Swapping residues in an antibody against a DUF4326 protein

The target is a DUF4326 domain-containing protein from Cyanophyceae, possibly just one domain of it.

Target (residues unprefixed): MNLQLMNGKVTGFVGKNKIYIGRENRRYQLAPSPLANPYVIGRDGNRTEIIAKYRLWLWHNIQHWQKTRELNPVIEELLNICERLSQGQSLIFTCWCSPKACHGEVLIRCVHWMMQQDFTS

Starting antibody Fv (heavy chain H:, light chain L:, each numbered sequentially): VH: EVQLVESGGVVVQPGGSLRLSCAASGFEFDDYLMSWVRQAPGKGLEWVSLIFGSGKDIYYADSVKGRFTISRDNSKNSLYLQMSSLRAEDTALYYCASLYFDVTLNTFKTNEVWGKGTTVTVSS VL: DIQMTQSPSSLSASVGDRVTITCQASQVLFFNLNWYQQKPGKAPKLLIYDATSSQTGVPSRFSGSGSGTDFTFTISSLQPEDIATYYCQQGFSYPPTFGPGTKVDIK

Structure prediction before any mutation:
């Protein structure tokens, strides 16, 4: 599975195989990703805490979808990413924070887990 | 050396109230999630409550929701559990435990240090 | 809350025996299934985190496996100091919930 996390200021945020995972940024003309961390450092805790919250938020979305099969933008984006990886594409998540820890680490692990499950039917 | 010391457990009547305390030392208290875990006599472990470092994000087990309040005072390195409307099934040894979310491992780990616990007995 | 079950509730085995304990979750766990050891009169100790990873300093005879809703904890060669109650615990949802425990004794 070819999925990487890179800082968009280093590699560019946008491209054929790049998936922006951050919040809206008007200076860089970046629309908010459905996979952006809804928790803000300071307001919602320190860096470690908001990543922990993101993990549960992401899990809640997946769990809800597994129970109800109701799609939302989060699930649609995750399923699309899984499909592209299953087709052999190499993907790069682009964020603002690498090499500092961020929610992208959680996303990569989540996608790895989802690829091991049978979500394609 | 990391230490967690619980206190405040006593015998109390049903419907009563009690406040448990946990004094922490040897680590950066503000950086850790803190929890209460209880163990009824001869029974297994039950998570009771969890509070994040800032004190603003709080979670309870369904069995105690609405009756127990967790809080922390980071200036005193202290964790608290205010218990009210106590029931016989709340009788247990109450442990204070710290949790760390390791971003690299993407998992919660304890600090390998729990307190010895403080005993709450709810009896008429 | 996610409910956890364990089997068996207790067992007795001889020194050197392979011991297997199973754990089931009421919902699929994406990760963060942990195994704790609690010796009599002591606080619990984390042995296995994230289903398969050993905590630092944990002997190699302890291992975990499984995914989804079904998980297994194994002691490859039981030792006298392994007399304890073993708990699985999901660290995935708040509050993290424990299984009911499996008491392991020596014959």
């Amino acid at each position: 599975m070819n999925l990487q996390l890179m800082n968009g200021k280093v590699t560019g945020f946008v491209g054929k195989n790049k998936i922006y995972i951050g919040r809206e940024n008007r200076r860089y003309q970046l629309a908010p990703s459905p996979l952006a961390n809804p928790y803000v450092i300071g307001r919602d805790g320190n860096r470690t805490e908001i990543i922990a919250k993101y993990r549960l938020w992401l899990w809640h979305n997946i769990q809800h979808w597994q129970k109800t099969r109701e799609l939302n933008p989060v699930i649609e984006e995750l399923l699309n990413i899984c499909e592209r990886l299953s087709q052999g594409q190499s993907l790069i998540f682009t964020c603002w924070c690498s090499p500092k820890a961020c929610h992208g680490e959680v996303l990569i692990r989540c996608v790895h887990w989802m690829m091991q499950q049978d979500f394609t039917s | 050396e990391v230490q967690l010391v619980e206190s405040g457990g006593v015998v109390v009547q049903p419907g009563g109230s009690l406040r448990l305390s946990c004094a922490a030392s040897g680590f950066e208290f503000d950086d850790y999630l803190m929890s209460w875990v209880r163990q009824a006599p001869g029974k297994g472990l039950e998570w009771v409550s969890l509070i994040f470092g800032s004190g603003k994000d709080i979670y309870y087990a369904d069995s105690v929701k609405g009756r127990f309040t967790i809080s922390r005072d980071n200036s005193k390195n202290s964790l608290y559990l205010q218990m009210s409307s106590l029931r016989a099934e709340d009788t247990a040894l109450y442990y204070c435990a710290s949790l760390y979310f390791d971003v690299t491992l993407n998992t919660f780990k304890t600090n390998e240090v729990w307190g010895k616990g403080t005993t709450v007995t709810v009896s008429s | 809350d996610i409910q956890m079950t364990q089997s068996p509730s207790s067992l007795s085995a001889s020194v050197g025996d392979r011991v297997t304990i199973t754990c089931q979750a009421s919902q699929v766990l994406f990760f963060n299934l942990n195994w704790y050891q609690q010796k009599p009169g002591k606080a619990p100790k984390l042995l296995i985190y994230d289903a398969t990873s050993s905590q630092t300093g944990v002997p190699s005879r302890f291992s975990g496996s499984g995914s989804g809703t079904d998980f297994t904890f194994t002691i490859s060669s039981l030792q006298p100091e392994d007399i304890a109650t073993y708990y699985c615990q999901q660290g995935f949802s708040y509050p993290p919930t424990f299984g009911p425990g499996t008491k392991v004794d020596i014959k």

Every structure and binding outcome here is a computer prediction, not a measurement.

Trial 1. H:Val103Met changes a CDR-H3 residue that rests against the target's Thr48, Ile51 and Ala101. Would you expect it to loosen the binder's hold? Prediction: no, the hold is about the same. Methionine keeps only Ala101, and H:Phe101 loses touch with Arg55. The longer side chain seems tolerated but adds nothing, so the starting design remains the parent sequence, the best so far.

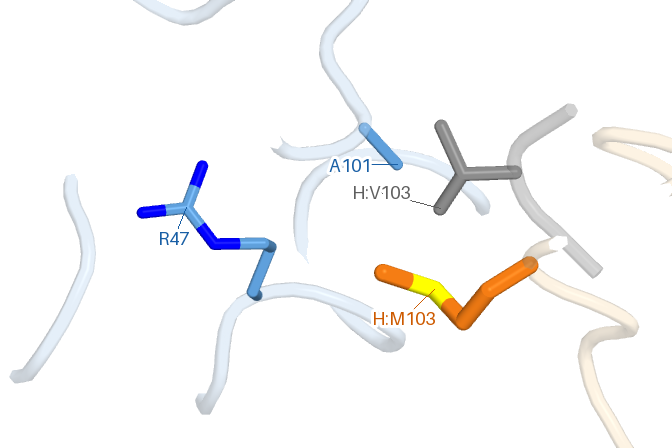
H:Val103Met near target Arg47 and Ala101, with the old binder laid onto the new pose; the old side chain is gray, the new one orange and target residues blue. Each close-up shows one of several predicted models, with close polar atoms joined by dashes; the text goes by what most predictions agree on, which may be fewer bonds.

Trial 2. H:Asn106Tyr and H:Phe108Trp enlarge two CDR-H3 residues. The asparagine touches Val106 and Arg109, hydrogen-bonding to the latter through its backbone, and the phenylalanine meets Ala52. Estimate whether the pair improves, impairs or maintains binding. Prediction: likely maintains. H:Tyr106 reaches Ile51, Glu105 and Val106 and keeps the backbone bond, H:Trp108 still meets Ala52, and L:Phe31 loses Arg109. Gains and losses may cancel. Neither swap is kept.

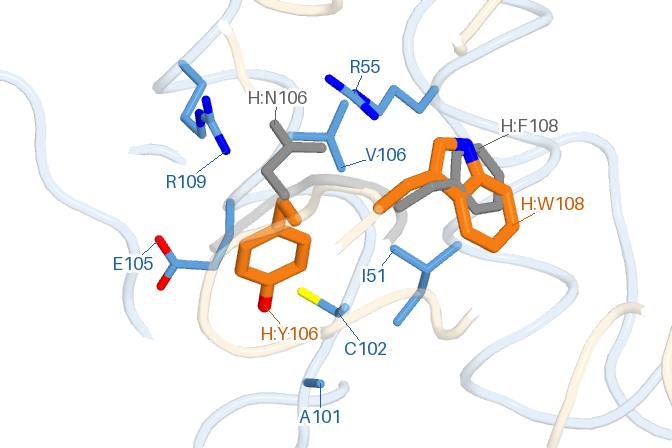
H:Asn106Tyr and H:Phe108Trp among target Ile51, Arg55, Glu105, Val106 and Arg109.

Trial 3. H:Gly53Tyr alters a CDR-H2 glycine whose backbone bonds to Glu49, while L:Phe31Arg replaces a CDR-L1 ring lying against Arg109. What verdict would you give them? Prediction: unfavourable; binding falls sharply. The model cannot place this variant reliably. Tyrosine might crowd the glycine's site, or the new arginine might repel Arg109, but the trial cannot separate these ideas. Both swaps are dropped.

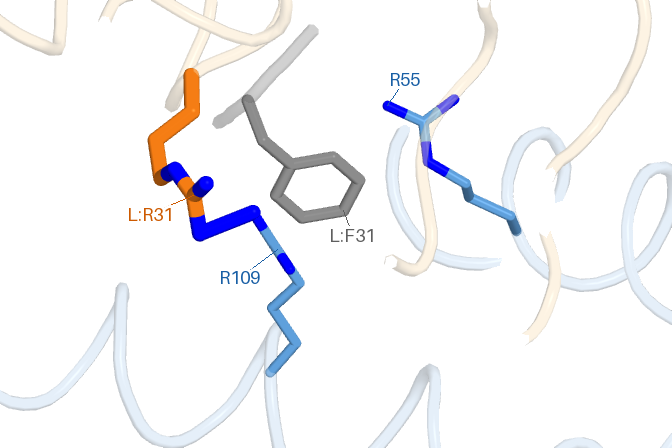
L:Phe31Arg beside target Arg55 and Arg109.

Trial 4. H:Gly53Lys changes the same glycine by Glu49, and L:Asp50Gln removes the CDR-L2 charge that forms a salt bridge with Arg109. Would you expect a looser hold? Prediction: yes, much looser. Again no dependable pose emerges. Lysine could in principle pair with Glu49, but the loop may need glycine's small size and flexibility. The lost salt bridge is equally plausible as a cause. The parent sequence stands.

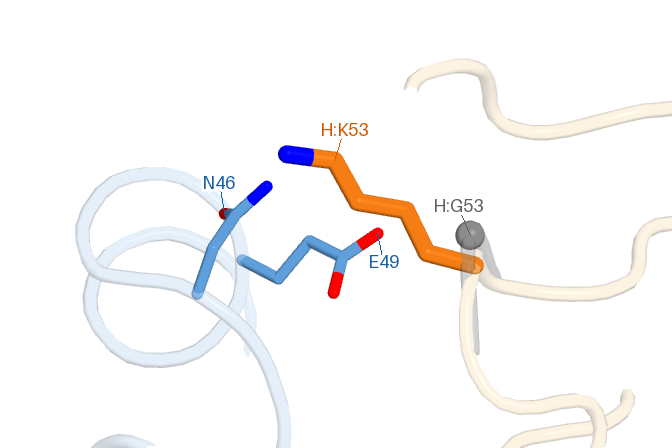
H:Gly53Lys near target Asn46 and Glu49, with the variant laid onto the earlier design's pose.

Trial 5. H:Asn106Asp puts a negative charge on the residue touching Val106 and Arg109, and L:Phe31Trp enlarges the ring beside Arg109. Do they improve, impair or maintain binding? Prediction: likely maintain. H:Asp106 keeps the backbone bond to Arg109 but sits close to the like-charged Glu105. L:Trp31 spreads across Arg55, Arg109, Cys110 and Trp113. Broader packing may offset the repulsion. Neither swap is carried forward.

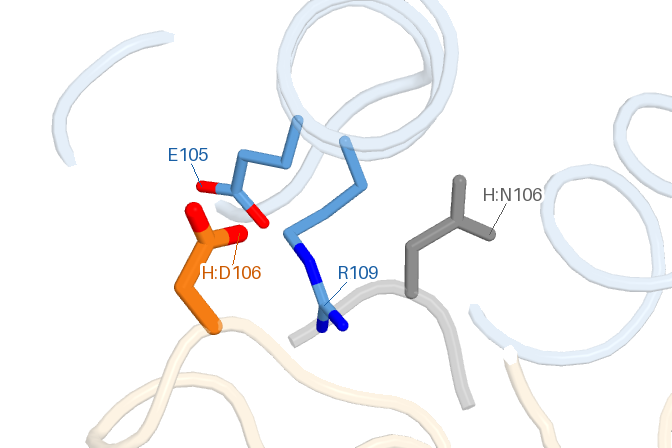
H:Asn106Asp with target Glu105 and Arg109, the old binder laid onto the new pose.

Trial 6. H:Asp57Thr replaces a CDR-H2 aspartate that lies against Lys53 and forms a salt bridge with it. What is your verdict? Prediction: favourable; binding goes up. Threonine stays against Lys53 and hydrogen-bonds to it. Elsewhere, H:Lys56 bonds to the backbone of Gly42, L:Phe30 reaches Gln63 and L:Phe31 reaches Trp59. With the target's acidic Asp44 and Glu49 nearby, a neutral hydroxyl may suit this spot better than another negative charge. This variant becomes the parent sequence.

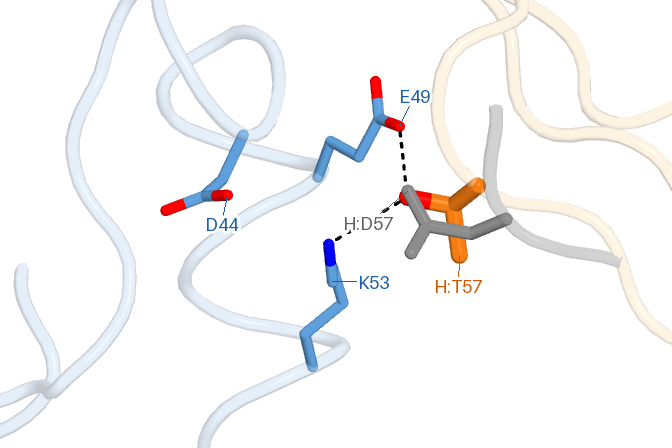
H:Asp57Thr with target Asp44, Glu49 and Lys53.

Trial 7. H:Phe101Asn exchanges a CDR-H3 ring touching Thr48, Ala52 and Arg55 for a small polar group. Would you expect the hold to loosen? Prediction: no, it is essentially unchanged. Asparagine finds no lasting contact, and the binder shifts. The backbones of L:Gly91 and L:Phe92 now bond to Arg55, while L:Phe30 loses Gln66 and L:Phe92 loses His60 and Gln63. The new bonds may compensate for the missing ring. The swap is not kept.

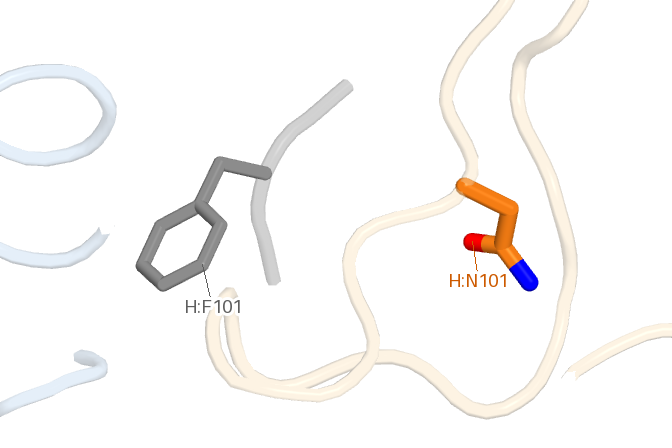
H:Phe101Asn, with the old binder laid onto the new pose and no target residue close enough to draw.

Trial 8. H:Lys56Gly removes the CDR-H2 side chain that bonds to Gly42, and L:Phe31Thr shrinks the ring now lying against Arg55 and Trp59. Estimate the effect on binding. Prediction: likely impairs it severely. No trustworthy pose is found. Losing a polar anchor and an aromatic surface together may be too much, though the share of each is unknown. The parent sequence is unchanged.

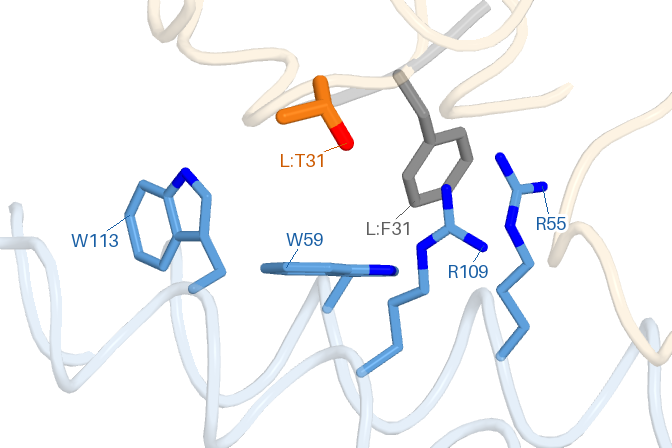
L:Phe31Thr facing target Arg55, Trp59, Arg109 and Trp113.

Trial 9. H:Thr57Ile takes away the hydroxyl that bonds to Lys53, and H:Tyr59His changes a CDR-H2 residue that only grazes Leu56. How would you judge the pair? Prediction: unfavourable; binding drops steeply. The model settles on no clear arrangement. Isoleucine is branched like threonine but cannot hydrogen-bond through its side chain, which may matter among charged neighbours. The histidine could also be responsible. Both are discarded.

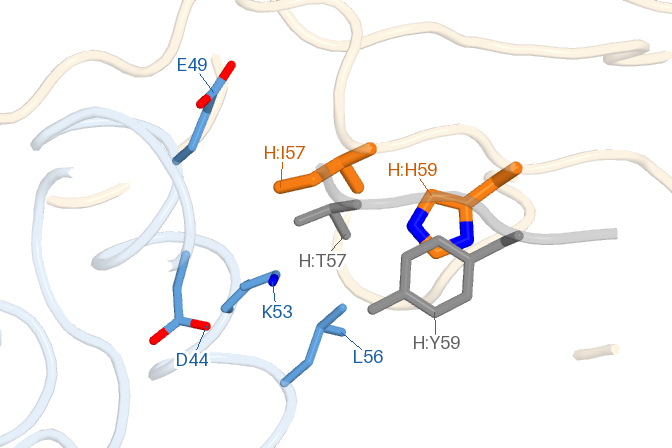
H:Thr57Ile and H:Tyr59His near target Asp44, Glu49, Lys53 and Leu56.

Trial 10. H:Lys56Met keeps a long side chain but removes the amine that bonds to Gly42, and L:Phe31Val replaces the ring against Arg55 and Trp59. Would you expect a looser hold? Prediction: yes, it loosens. Methionine lies along Arg43 and Asp44 without that bond, and valine merely brushes Trp113. As in trial 8, the amine, the ring or both appear useful. The parent sequence stays.

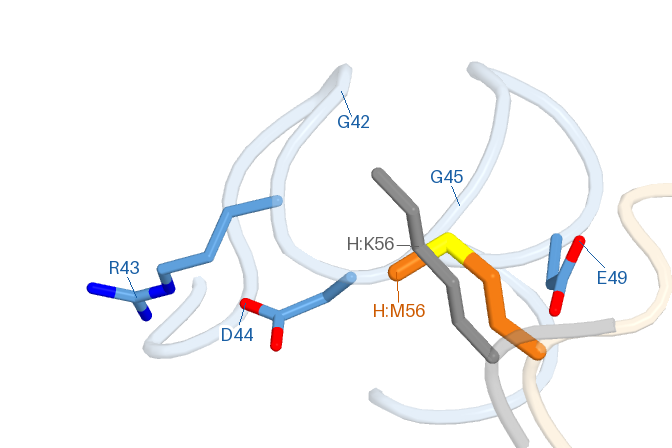
H:Lys56Met along the target stretch from Gly42 to Gly45, with Glu49.

Trial 11. H:Asn106Ser shortens a residue whose backbone now bonds to Arg55, and L:Asn32Phe puts a ring at a CDR-L1 position in only faint contact with Arg55. Do they improve, impair or maintain binding? Prediction: likely a large improvement. Serine fits against Val106 and Arg109, and L:Phe32 covers Arg55 and Trp59. H:Val103 gains Glu105, while L:Phe92 gains Leu56 and a backbone bond to Arg55 but loses Gln63. An aromatic ring suits both arginine's flat charged group and tryptophan, although this trial alone cannot assign the credit. Both swaps enter the parent sequence.

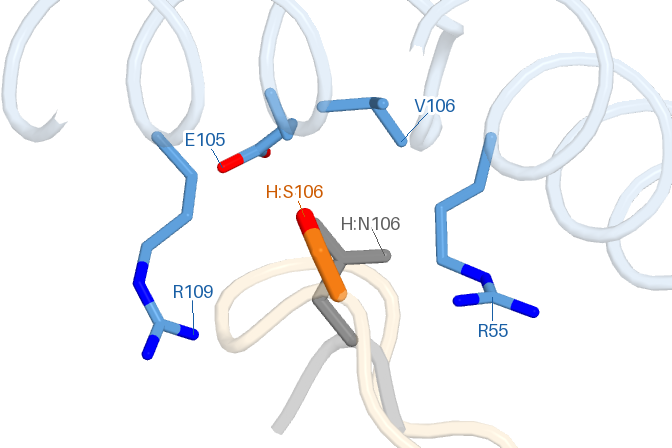
H:Asn106Ser among target Arg55, Glu105, Val106 and Arg109.

Trial 12. H:Phe52Trp enlarges a CDR-H2 ring touching Glu49 and Ala52, and H:Thr57Asp puts aspartate back where threonine now bonds to Glu49 and Lys53. What verdict would you give? Prediction: unfavourable; binding goes down. Tryptophan adds contact with Lys53, H:Gly53 gains a backbone bond to Glu49, and aspartate restores the salt bridge but loses threonine's bond to Glu49. An acid beside Glu49 may be costly, consistent with trial 6, though tryptophan may contribute. Neither is kept.

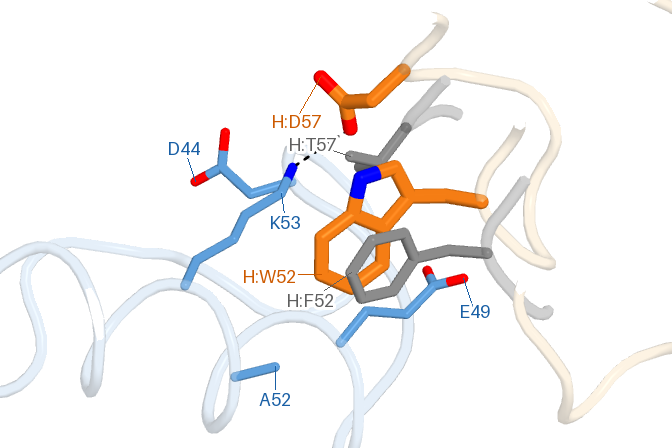
H:Phe52Trp and H:Thr57Asp with target Asp44, Glu49, Ala52 and Lys53.

Trial 13. L:Phe32Leu replaces the ring against Arg55 and Trp59 with a nonaromatic hydrophobic side chain. Would you expect this to loosen the hold? Prediction: yes, greatly. Leucine keeps Arg55 but misses Trp59, and L:Phe92 loses Leu56, although H:Val103 gains Thr48. This lone swap suggests that the site needs the ring's reach or flat face, beyond simple hydrophobicity. Phenylalanine stays.

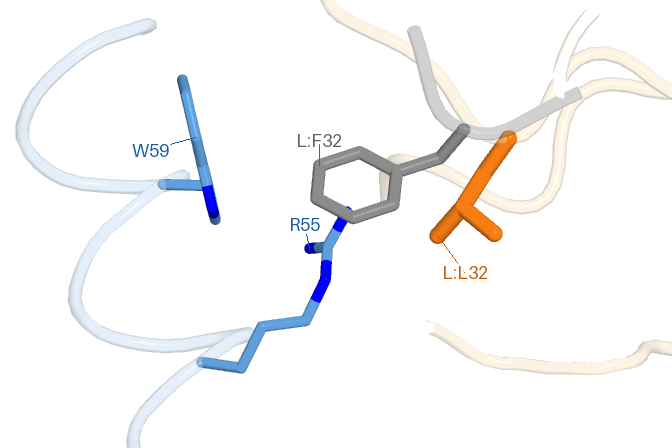
L:Phe32Leu beside target Arg55 and Trp59.

Trial 14. L:Phe32Val puts a shorter, branched side chain at that same site by Arg55 and Trp59. Estimate its effect on binding. Prediction: likely impairs it greatly. Valine makes no consistent contact. H:Val103 trades Glu105 for Thr48, H:Ser106 loses Arg109 and L:Phe30 loses Gln63. New contacts from L:Val28 to Trp113 and L:Phe31 to Arg55 apparently cannot replace the ring. The parent sequence stands.

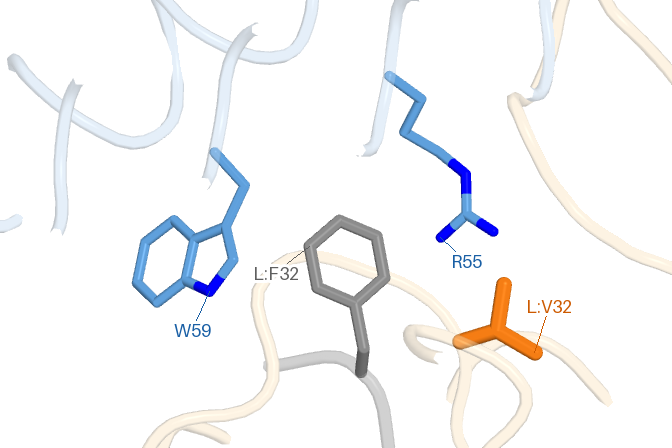
L:Phe32Val beside target Arg55 and Trp59.

Trial 15. H:Leu105Tyr changes a CDR-H3 residue that bonds to Arg109 through its backbone. What is your verdict? Prediction: neutral; binding is roughly flat. Tyrosine makes the same bond and adds no contact, so the side chain probably matters little here. Leucine is retained.

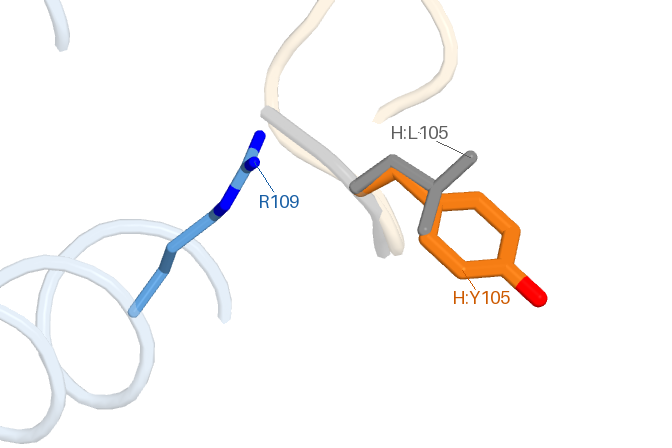
H:Leu105Tyr near target Arg109.

Trial 16. H:Ser54Thr adds a methyl group to a CDR-H2 residue that hydrogen-bonds to Glu49, and L:Tyr94Phe removes the hydroxyl from a CDR-L3 ring touching Leu56. Would you expect the hold to loosen? Prediction: no, it tightens. Threonine bonds to Glu49 through both side chain and backbone and nestles against Asn46, while phenylalanine keeps Leu56. Bonds also form from H:Gly53 to Glu49, H:Thr104 to Glu105 and H:Ser106 to Arg55, though H:Ser106 loses Val106 and L:Phe92 loses Leu56. A snugger fit around Glu49 may explain the gain, but neither swap is tested alone. Both join the parent sequence.

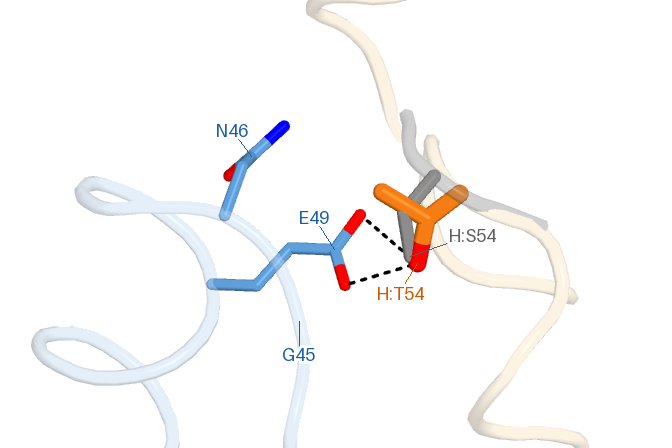
H:Ser54Thr with target Gly45, Asn46 and Glu49.

Trial 17. H:Phe101Met replaces the ring touching Thr48, Ile51, Ala52 and Arg55, and L:Gly91Ala adds a methyl group where the CDR-L3 backbone bonds to Arg55. Do they improve, impair or maintain binding? Prediction: likely impair. Methionine keeps only Arg55, and alanine preserves the backbone bond. H:Asp30 gains a bond to Asn46 and H:Thr54 reaches Gly45, but H:Gly53 loses its Glu49 bond, and H:Val103 and H:Thr104 lose Glu105. Since the ring was dispensable in trial 7, either it matters more in this parent sequence or alanine disturbs the fit. Both are dropped.

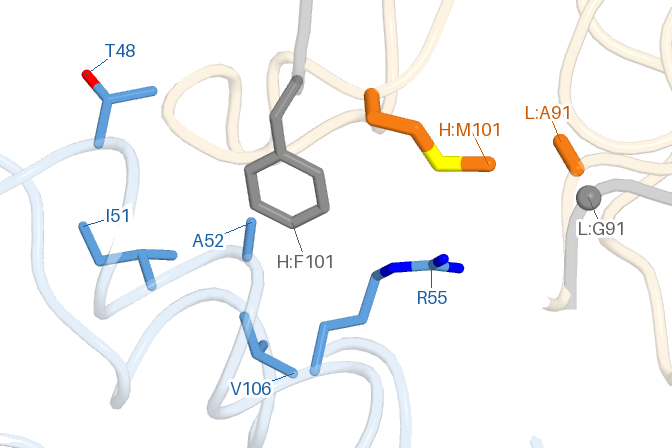
H:Phe101Met and L:Gly91Ala with target Thr48, Ile51, Ala52, Arg55 and Val106.

The best design is the parent sequence from trial 16, carrying H:Ser54Thr, H:Asp57Thr, H:Asn106Ser, L:Asn32Phe and L:Tyr94Phe. It is predicted to bind far better than the start, with a confidently modelled interface.

Final sequence: VH: EVQLVESGGVVVQPGGSLRLSCAASGFEFDDYLMSWVRQAPGKGLEWVSLIFGTGKTIYYADSVKGRFTISRDNSKNSLYLQMSSLRAEDTALYYCASLYFDVTLSTFKTNEVWGKGTTVTVSS VL: DIQMTQSPSSLSASVGDRVTITCQASQVLFFFLNWYQQKPGKAPKLLIYDATSSQTGVPSRFSGSGSGTDFTFTISSLQPEDIATYYCQQGFSFPPTFGPGTKVDIK

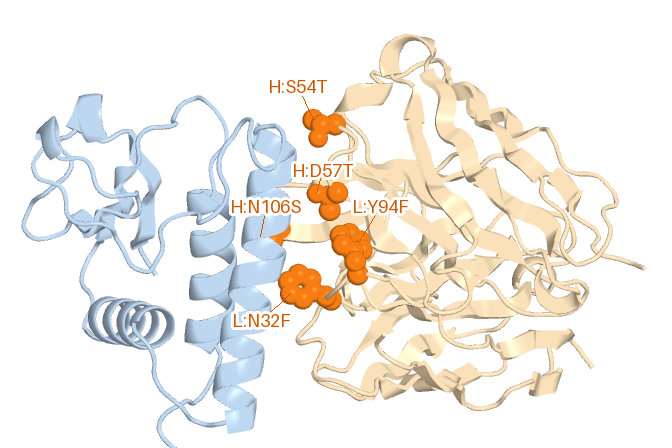
The whole final complex, with the target pale blue, the binder pale orange and side chains that differ from the start as orange spheres.

What does this target want from a binder? The predictions favour aromatic rings over its helical surface around Arg55 and Trp59. The clearest case is L:Phe32, where leucine and valine both cost heavily. L:Phe30 and L:Phe31 extend that cover to Trp113, while L:Phe92 meets Trp59 and His60, and L:Phe94 meets Leu56. Arg55 also takes backbone hydrogen bonds from L:Gly91, L:Phe92 and H:Ser106. H:Phe101 covers Thr48, Ile51 and Ala52, though the evidence that it is needed is mixed.

Around Glu49 and Lys53, the predictions favour small, neutral hydrogen-bonding side chains, H:Thr54 and H:Thr57, alongside H:Gly53 and with H:Lys56 reaching the Gly42 loop. Side chains at H:103 and H:105 appear more forgiving.

They argue against losing the ring at L:32 and against aspartate at H:57, despite its salt bridge. On the weaker evidence of paired swaps, they also discourage bulk at H:53, nonaromatic residues at L:31, and removing the polar groups of H:Lys56, H:Thr57 or the charge of L:Asp50.